Side-chain replacements in a minibinder against the molybdopterin synthase catalytic subunit

A surface that mixes oily and charged groups asks a binder to cover the first without leaving the second short of partners. The site considered here, on the molybdopterin synthase catalytic subunit from Pseudomonadota, is such a surface: its helices, loops and strands present methionine and aromatic rings alongside arginines and acidic residues. All structures and binding effects described here are computed, not measured.

The target sequence is: MSATVRVRVQEGDFDVASLQRSLLQGDAAEGAIATFTGYVRNSNNDRPVLALELEHYPGMTERSITSIARDACARWPLLAVGVVHRVGKLKPANQIVWVGVSAKHREAAFAACEFIMDYLKTRAPFWKKETGPDGSHWVDARQSDNERAGRW

The starting design, a 91-residue minibinder, is: GKKYKFILKLPKDKKLAAKVWKIVDKLLDSKSKKEREKLIKELKEKFPDFKFEIYDELPEEFKKESKGLSQLIMPSKDPKTIILVEEIEED

Co-folded model of the target and the binder:
């Protein structure tokens, strides 16, 4: 059976409770759900962060994220995968990304959720601009994020 | 069954990439080598001033980038350069 994959890329906020419910199909096949919610922090590399702006190519971003989610479905026996990623201008404490995975068993749910997040941080086509007290600058991917993705 | 792997890099200029995207979108949905060849030909005809780097097997320089992924879509660092890496597995 093919897993259900739903991906949204949007400027607006999202409701995690509704997203978690969407991972259940009504037949009680799911034994586990694993989720991750990412937030904009008030600092990065010990610099204060006042704003974060994400740019992307509409359509292409969704397709890239869907491909990552489908690759997770090929590696683990998943039932549903959901990803919501925000774009545009964000501030500290804002939600930025949600990943949710349902599966029969917890091992697949945890592994797939982590796999999807690792690749979202390093391979999804976003440009990130941080604004601090001293101005704005574009952010490169962190080496630690690349090392985590490479372990797969 | 057949398994396809793509690494696709698009122009960094967002306005230019948007003009190319219509054909690239169809290319990503293609199910046969013949269909992909037709779409690549269309791309070359519509954007003749672009440099195309097209590979039919995964070069070593991309193996780490593509590990665990069936597609990788990202901006090219070179303007008007499109990089497509295609790898096909057959049963």
């Amino acid at each position: 059976m093919s897993a259900t994959v739903r991906v949204r890329v949007q400027e607006g906020d999202f409701d995690v409770a509704s997203l978690q419910r969407s991972l259940l199909q009504g037949d009680a096949a799911e034994g586990a759900i694993a989720t991750f919610t990412g937030y904009v922090r008030n600092s990065n590399n010990d610099r204060p962060v006042l704003a974060l702006e994400l740019e992307h190519y509409p359509g292409m971003t969704e397709r890239s994220i869907t491909s990552i989610a489908r690759d997770a479905c090929a590696r683990w026996p998943l039932l549903a995968v959901g990803v919501v990623h925000r774009v545009g201008k964000l501030k500290p404490a804002n939600q930025i990304v949600w990943v949710g995975v349902s599966a029969k068993h917890r091992e697949a749910a945890f592994a797939a959720c982590e796999f999807i997040m690792d690749y979202l941080k390093t391979r999804a086509p976003f440009w990130k601009k941080e604004t601090g007290p001293d101005g704005s600058h574009w952010v490169d991917a962190r080496q630690s994020d690349n090392e985590r993705a490479g372990r797969w | 069954g057949k398994k396809y792997k793509f690494i696709l890099k698009l122009p960094k200029d967002k306005k230019l990439a948007a003009k190319v995207w219509k054909i690239v979108d169809k290319l990503l949905d293609s199910k046969s080598k013949k269909e992909r060849e037709k779409l690549i030909k269309e791309l070359k005809e519509k954007f003749p001033d672009f440099k195309f780097e097209i590979y039919d097997e995964l070069p070593e320089e991309f193996k780490k980038e593509s590990k665990g992924l069936s597609q990788l879509i990202m901006p090219s660092k070179d303007p008007k350069t499109i990089i497509l890496v295609e790898e096909i597995e057959e049963d």

The starting design cannot be placed on the target with confidence, and it serves as the first working design. Each trial makes one replacement in the binder and is compared with the current working design.

Trial 1, E65K in the binder's third helix, leaves predicted binding about the same. The new lysine lies against target R123 and makes a backbone hydrogen bond to it. Because a backbone bond needs no particular side chain, it says little in favor of lysine, and E65 stays.

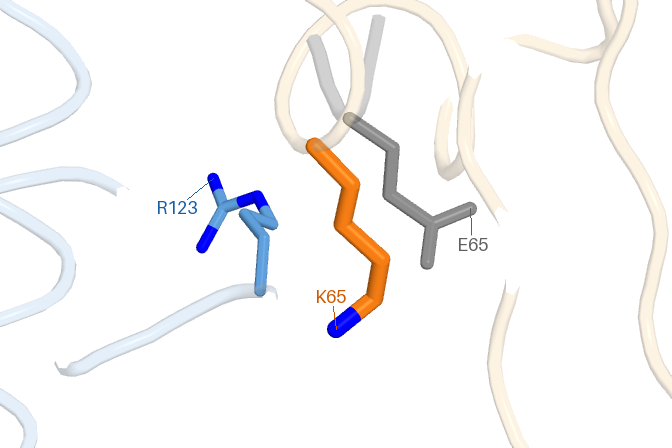
E65K near target R123, with the old side chain in gray, the new one in orange and target residues in blue. Throughout, dashed lines are the polar contacts of just the one model drawn; only those that persist from model to model count as bonds in the text.

Trial 2 introduces L69W in a binder loop, and the variant is expected to be a weaker binder. Neither version has a reliable pose, so contacts cannot explain the loss. The large, rigid indole may fit less well than leucine, which is retained.

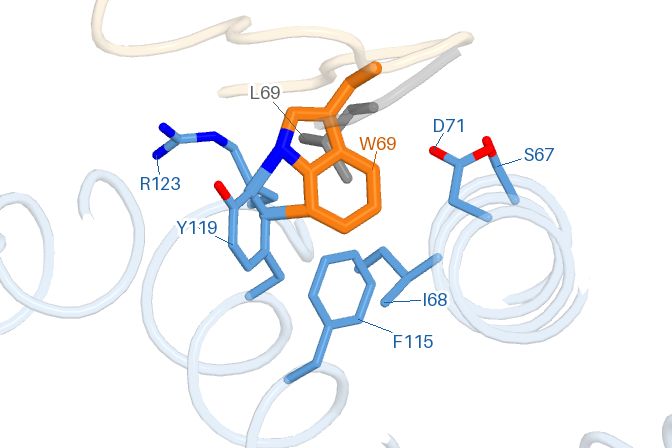
L69W with target S67, I68, D71, F115, Y119 and R123.

With P11A, another loop replacement, trial 3 gives no appreciable change in expected binding. The alanine only grazes target Y57. Removing the proline ring should loosen the backbone, but no benefit is apparent and P11 remains.

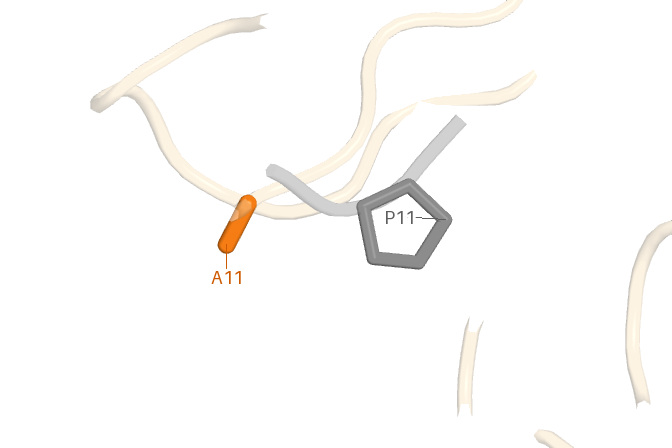
P11A with the old binder laid onto the new pose and no target residue close enough to draw.

In trial 4, L69K is expected to make a weaker binder, and the pose is still unresolved. Lysine and tryptophan have little in common, so the preference may be for leucine's compact, nonpolar shape. L69 stays.

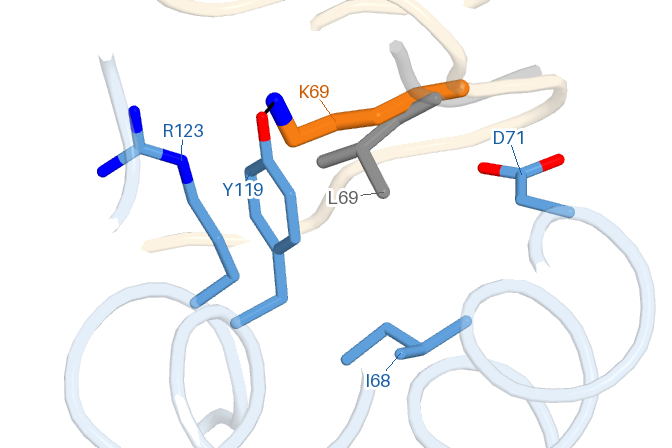
L69K with target I68, D71, Y119 and R123.

Trial 5 places L28E in the binder's first helix, with essentially no effect on predicted binding. Glutamate could in principle pair with a target arginine, but no dependable pose emerges to support that. The replacement is set aside.

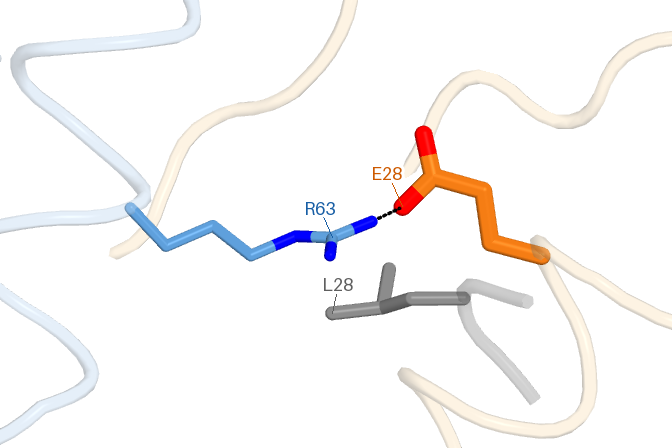
L28E near target R63, with the old binder laid onto the new pose.

The loop replacement S70R, in trial 6, is expected to bind about as well as the working design. Exchanging a small hydroxyl for a long, positive side chain leaves the binder's placement uncertain, and S70 is kept.

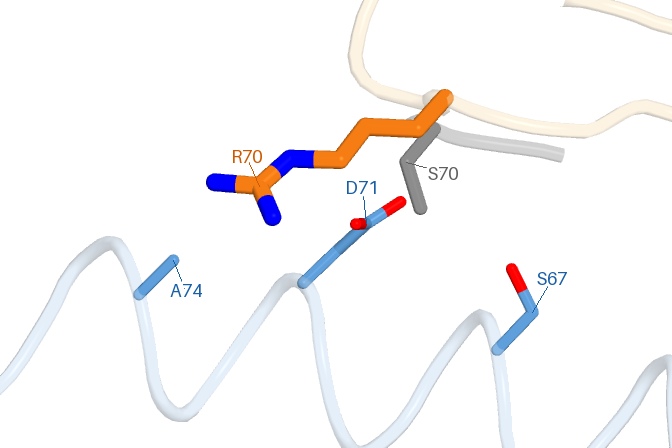
S70R with target S67, D71 and A74.

For L28W in trial 7, the predicted strength is again comparable. The tryptophan rests against target R63, as aromatic rings often do with arginine, yet the contact brings no clear advantage. Position 28 keeps its leucine.

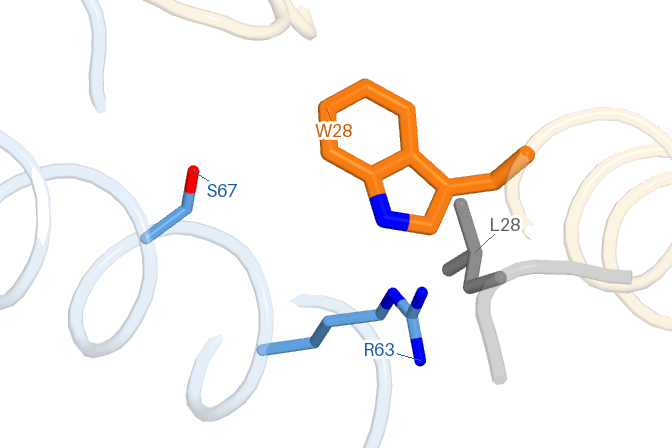
L28W with target R63 and S67.

Trial 8 makes Y4K in the binder's first strand, and this variant is expected to be a stronger binder. The design now has a defined pose, although K4 makes no consistent contact with the target. The gain is presumably indirect, perhaps through the binder's own fold, and the contacts do not explain it. Y4K enters the working design.

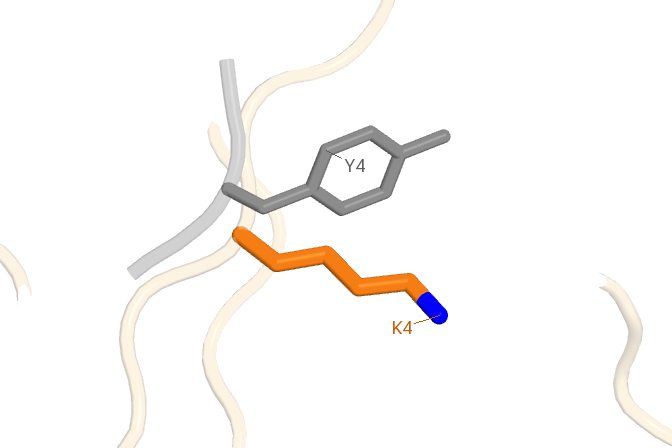
Y4K, with no target residue close enough to draw.

L69D, in trial 9, is expected to give a much weaker binder. In the working design L69 nestles against target Y119 and R123, whereas with aspartate the pose becomes unreliable. Leucine probably covers the tyrosine ring and the hydrocarbon stem of the arginine. Such a snug nonpolar fit would account for the losses with either charge and with bulky tryptophan, and L69 is kept.

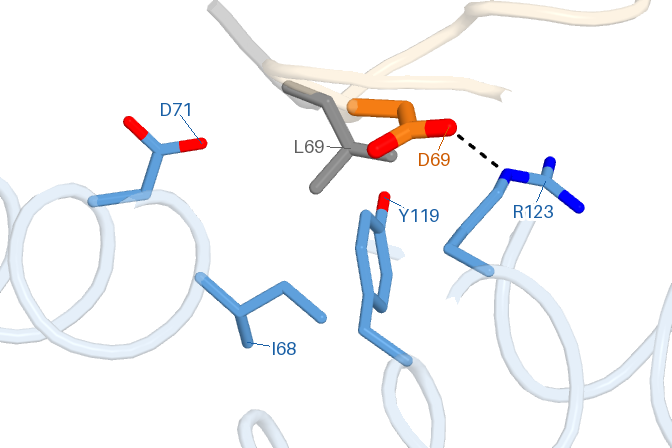
L69D with target I68, D71, Y119 and R123.

Trial 10 tests L10S in the first strand, and a weaker binder is predicted. L10 sits against target M60, but the serine variant has no trustworthy placement. A small polar side chain probably covers the methionine poorly, so the working design is unchanged.

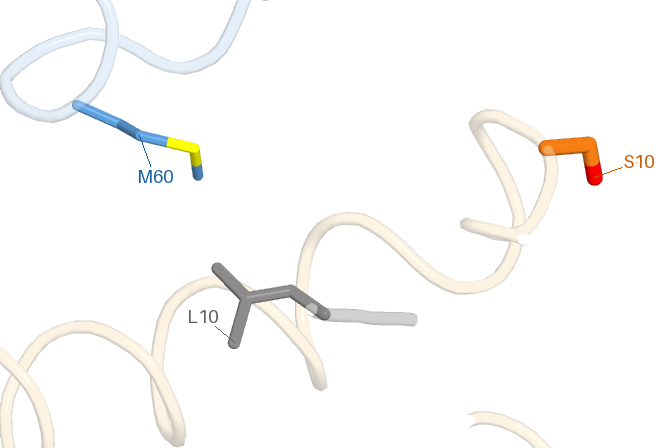
L10S near target M60, with the variant laid onto the earlier design's pose.

In trial 11, M74Q in the binder's third strand is expected to strengthen binding. The methionine has no lasting contact with the target, while the glutamine forms a hydrogen bond to the backbone of target T122. An amide of similar length can satisfy a main-chain polar group far better than a thioether can, which plausibly explains the gain. M74Q is carried forward alongside Y4K.

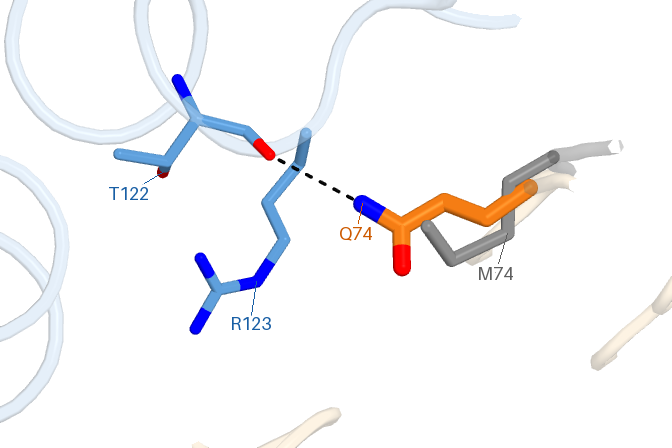
M74Q with target T122 and R123.

Trial 12 shortens an acidic side chain with E65D, and the result is expected to be a weaker binder. Both residues make a backbone hydrogen bond to target R123, and aspartate adds a salt bridge to it, so the contacts do not account for the loss. Aspartate is less suited to helices than either glutamate or lysine, which may outweigh the new ion pair. E65 stays.

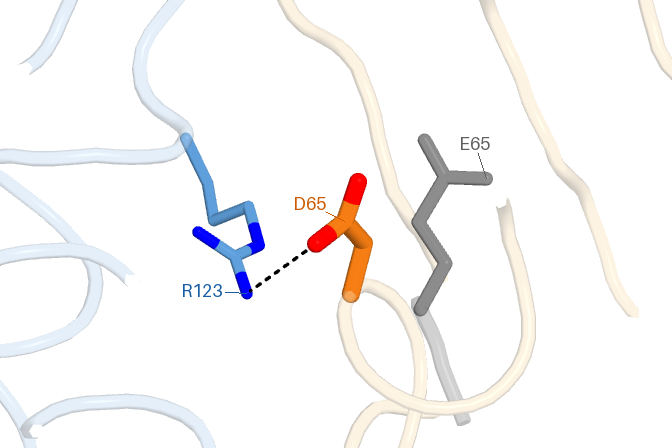
E65D with target R123.

A much weaker binder is expected from I73R, the third-strand replacement in trial 13. I73 lies against target M60, and with arginine the binder no longer settles into a credible pose. The likely cause is a long, charged group taking the place of a branched hydrocarbon on a nonpolar patch, close to the like charge of target R63. I73 is retained.

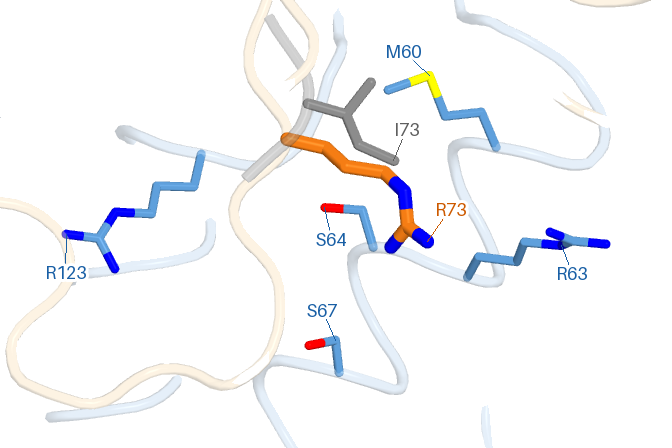
I73R with target M60, R63, S64, S67 and R123.

Trial 14 introduces L10F, which is expected to be a much stronger binder. Leucine touches target M60, whereas phenylalanine reaches both M60 and Y57. Elsewhere, binder K12 gains a backbone hydrogen bond to Y57 and a contact with target W127, and binder A17 meets M60. The ring appears to fill this patch and seat its neighbors more closely. Together with the serine result, this suggests that position 10 benefits from a large nonpolar surface. L10F joins the working design.

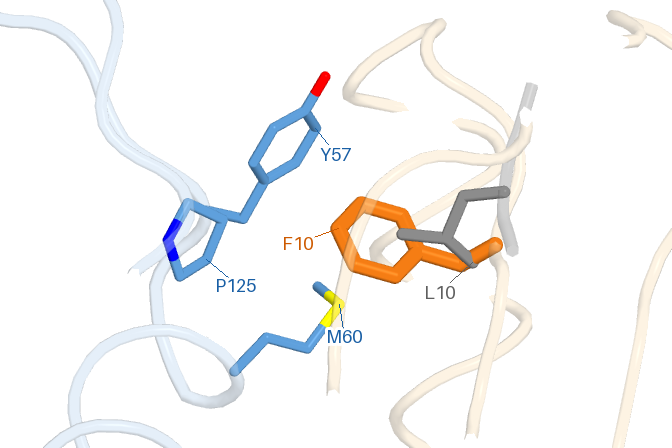
L10F with target Y57, M60 and P125.

In trial 15, the first-strand replacement L8I is expected to weaken binding greatly. Neither isomer holds a contact with the target, but the interface rearranges. Binder F10 loses target Y57, and K12 loses both its backbone bond to Y57 and its contact with W127, while binder A18 and W21 meet Y57 instead. Moving the branch closer to the backbone may disturb the internal packing that positions F10 and K12. L8 is kept.

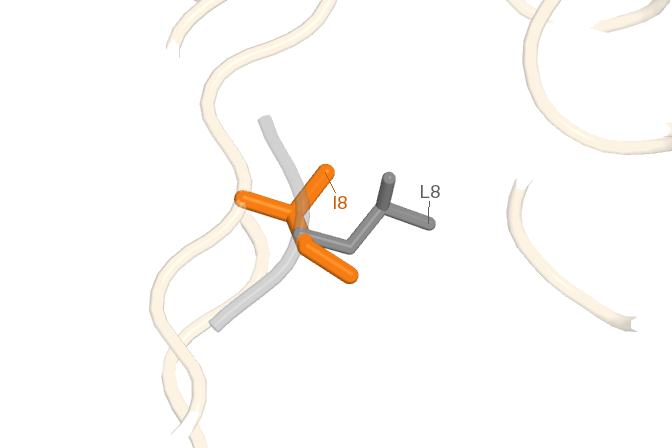
L8I, with no target residue close enough to draw.

Trial 16, I7V in the same strand, makes little difference to predicted binding. Neither residue engages the target consistently, and valine preserves isoleucine's strand-friendly branching. The replacement is not adopted.

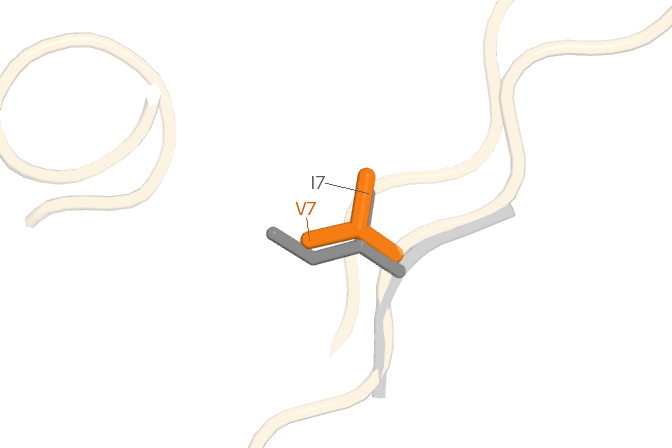
I7V, with no target residue close enough to draw.

The best design overall is that of trial 14, carrying Y4K, L10F and M74Q. It has a confidently modelled interface and is expected to be a much stronger binder than the starting design.

Its sequence is: GKKKKFILKFPKDKKLAAKVWKIVDKLLDSKSKKEREKLIKELKEKFPDFKFEIYDELPEEFKKESKGLSQLIQPSKDPKTIILVEEIEED

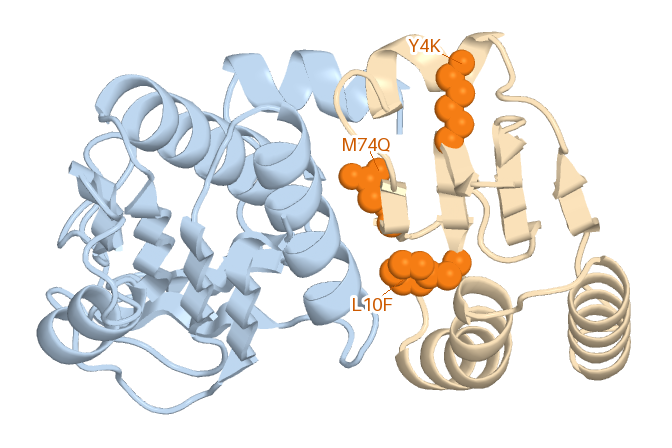
The whole final complex, with the target in pale blue, the binder in pale orange and the side chains that differ from the start as orange spheres.

The predictions favor, above all, nonpolar cover for target Y57 and M60. Binder position 10 does best with an aromatic ring spanning both, and position 73 with a branched hydrocarbon, which in the final model meets target M60, R63 and S64. Binder A17, W21 and P75 complete this cover. At target Y119 and R123, leucine is preferred at binder position 69. A neutral amide is favored at position 74, where its hydrogen bond goes to the backbone of target R123 in the final model, rather than T122 as in trial 11.

Polar contacts surround these patches. Binder D25 and D29 form salt bridges with target R63, and binder K14 with target E55. Binder S70 hydrogen-bonds to target S67 and D71, and backbone bonds link binder K12, E65 and K67 to target Y57, R123 and Y119, respectively. Most of these positions are untested, so their individual worth is uncertain.

The predictions disfavor charge or excess bulk at binder position 69, arginine at 73, a small polar residue at 10, and aspartate at 65 despite its salt bridge. Away from direct contact, they favor lysine over tyrosine at position 4 and leucine over isoleucine at position 8, probably because of how the binder holds its contacting residues in place.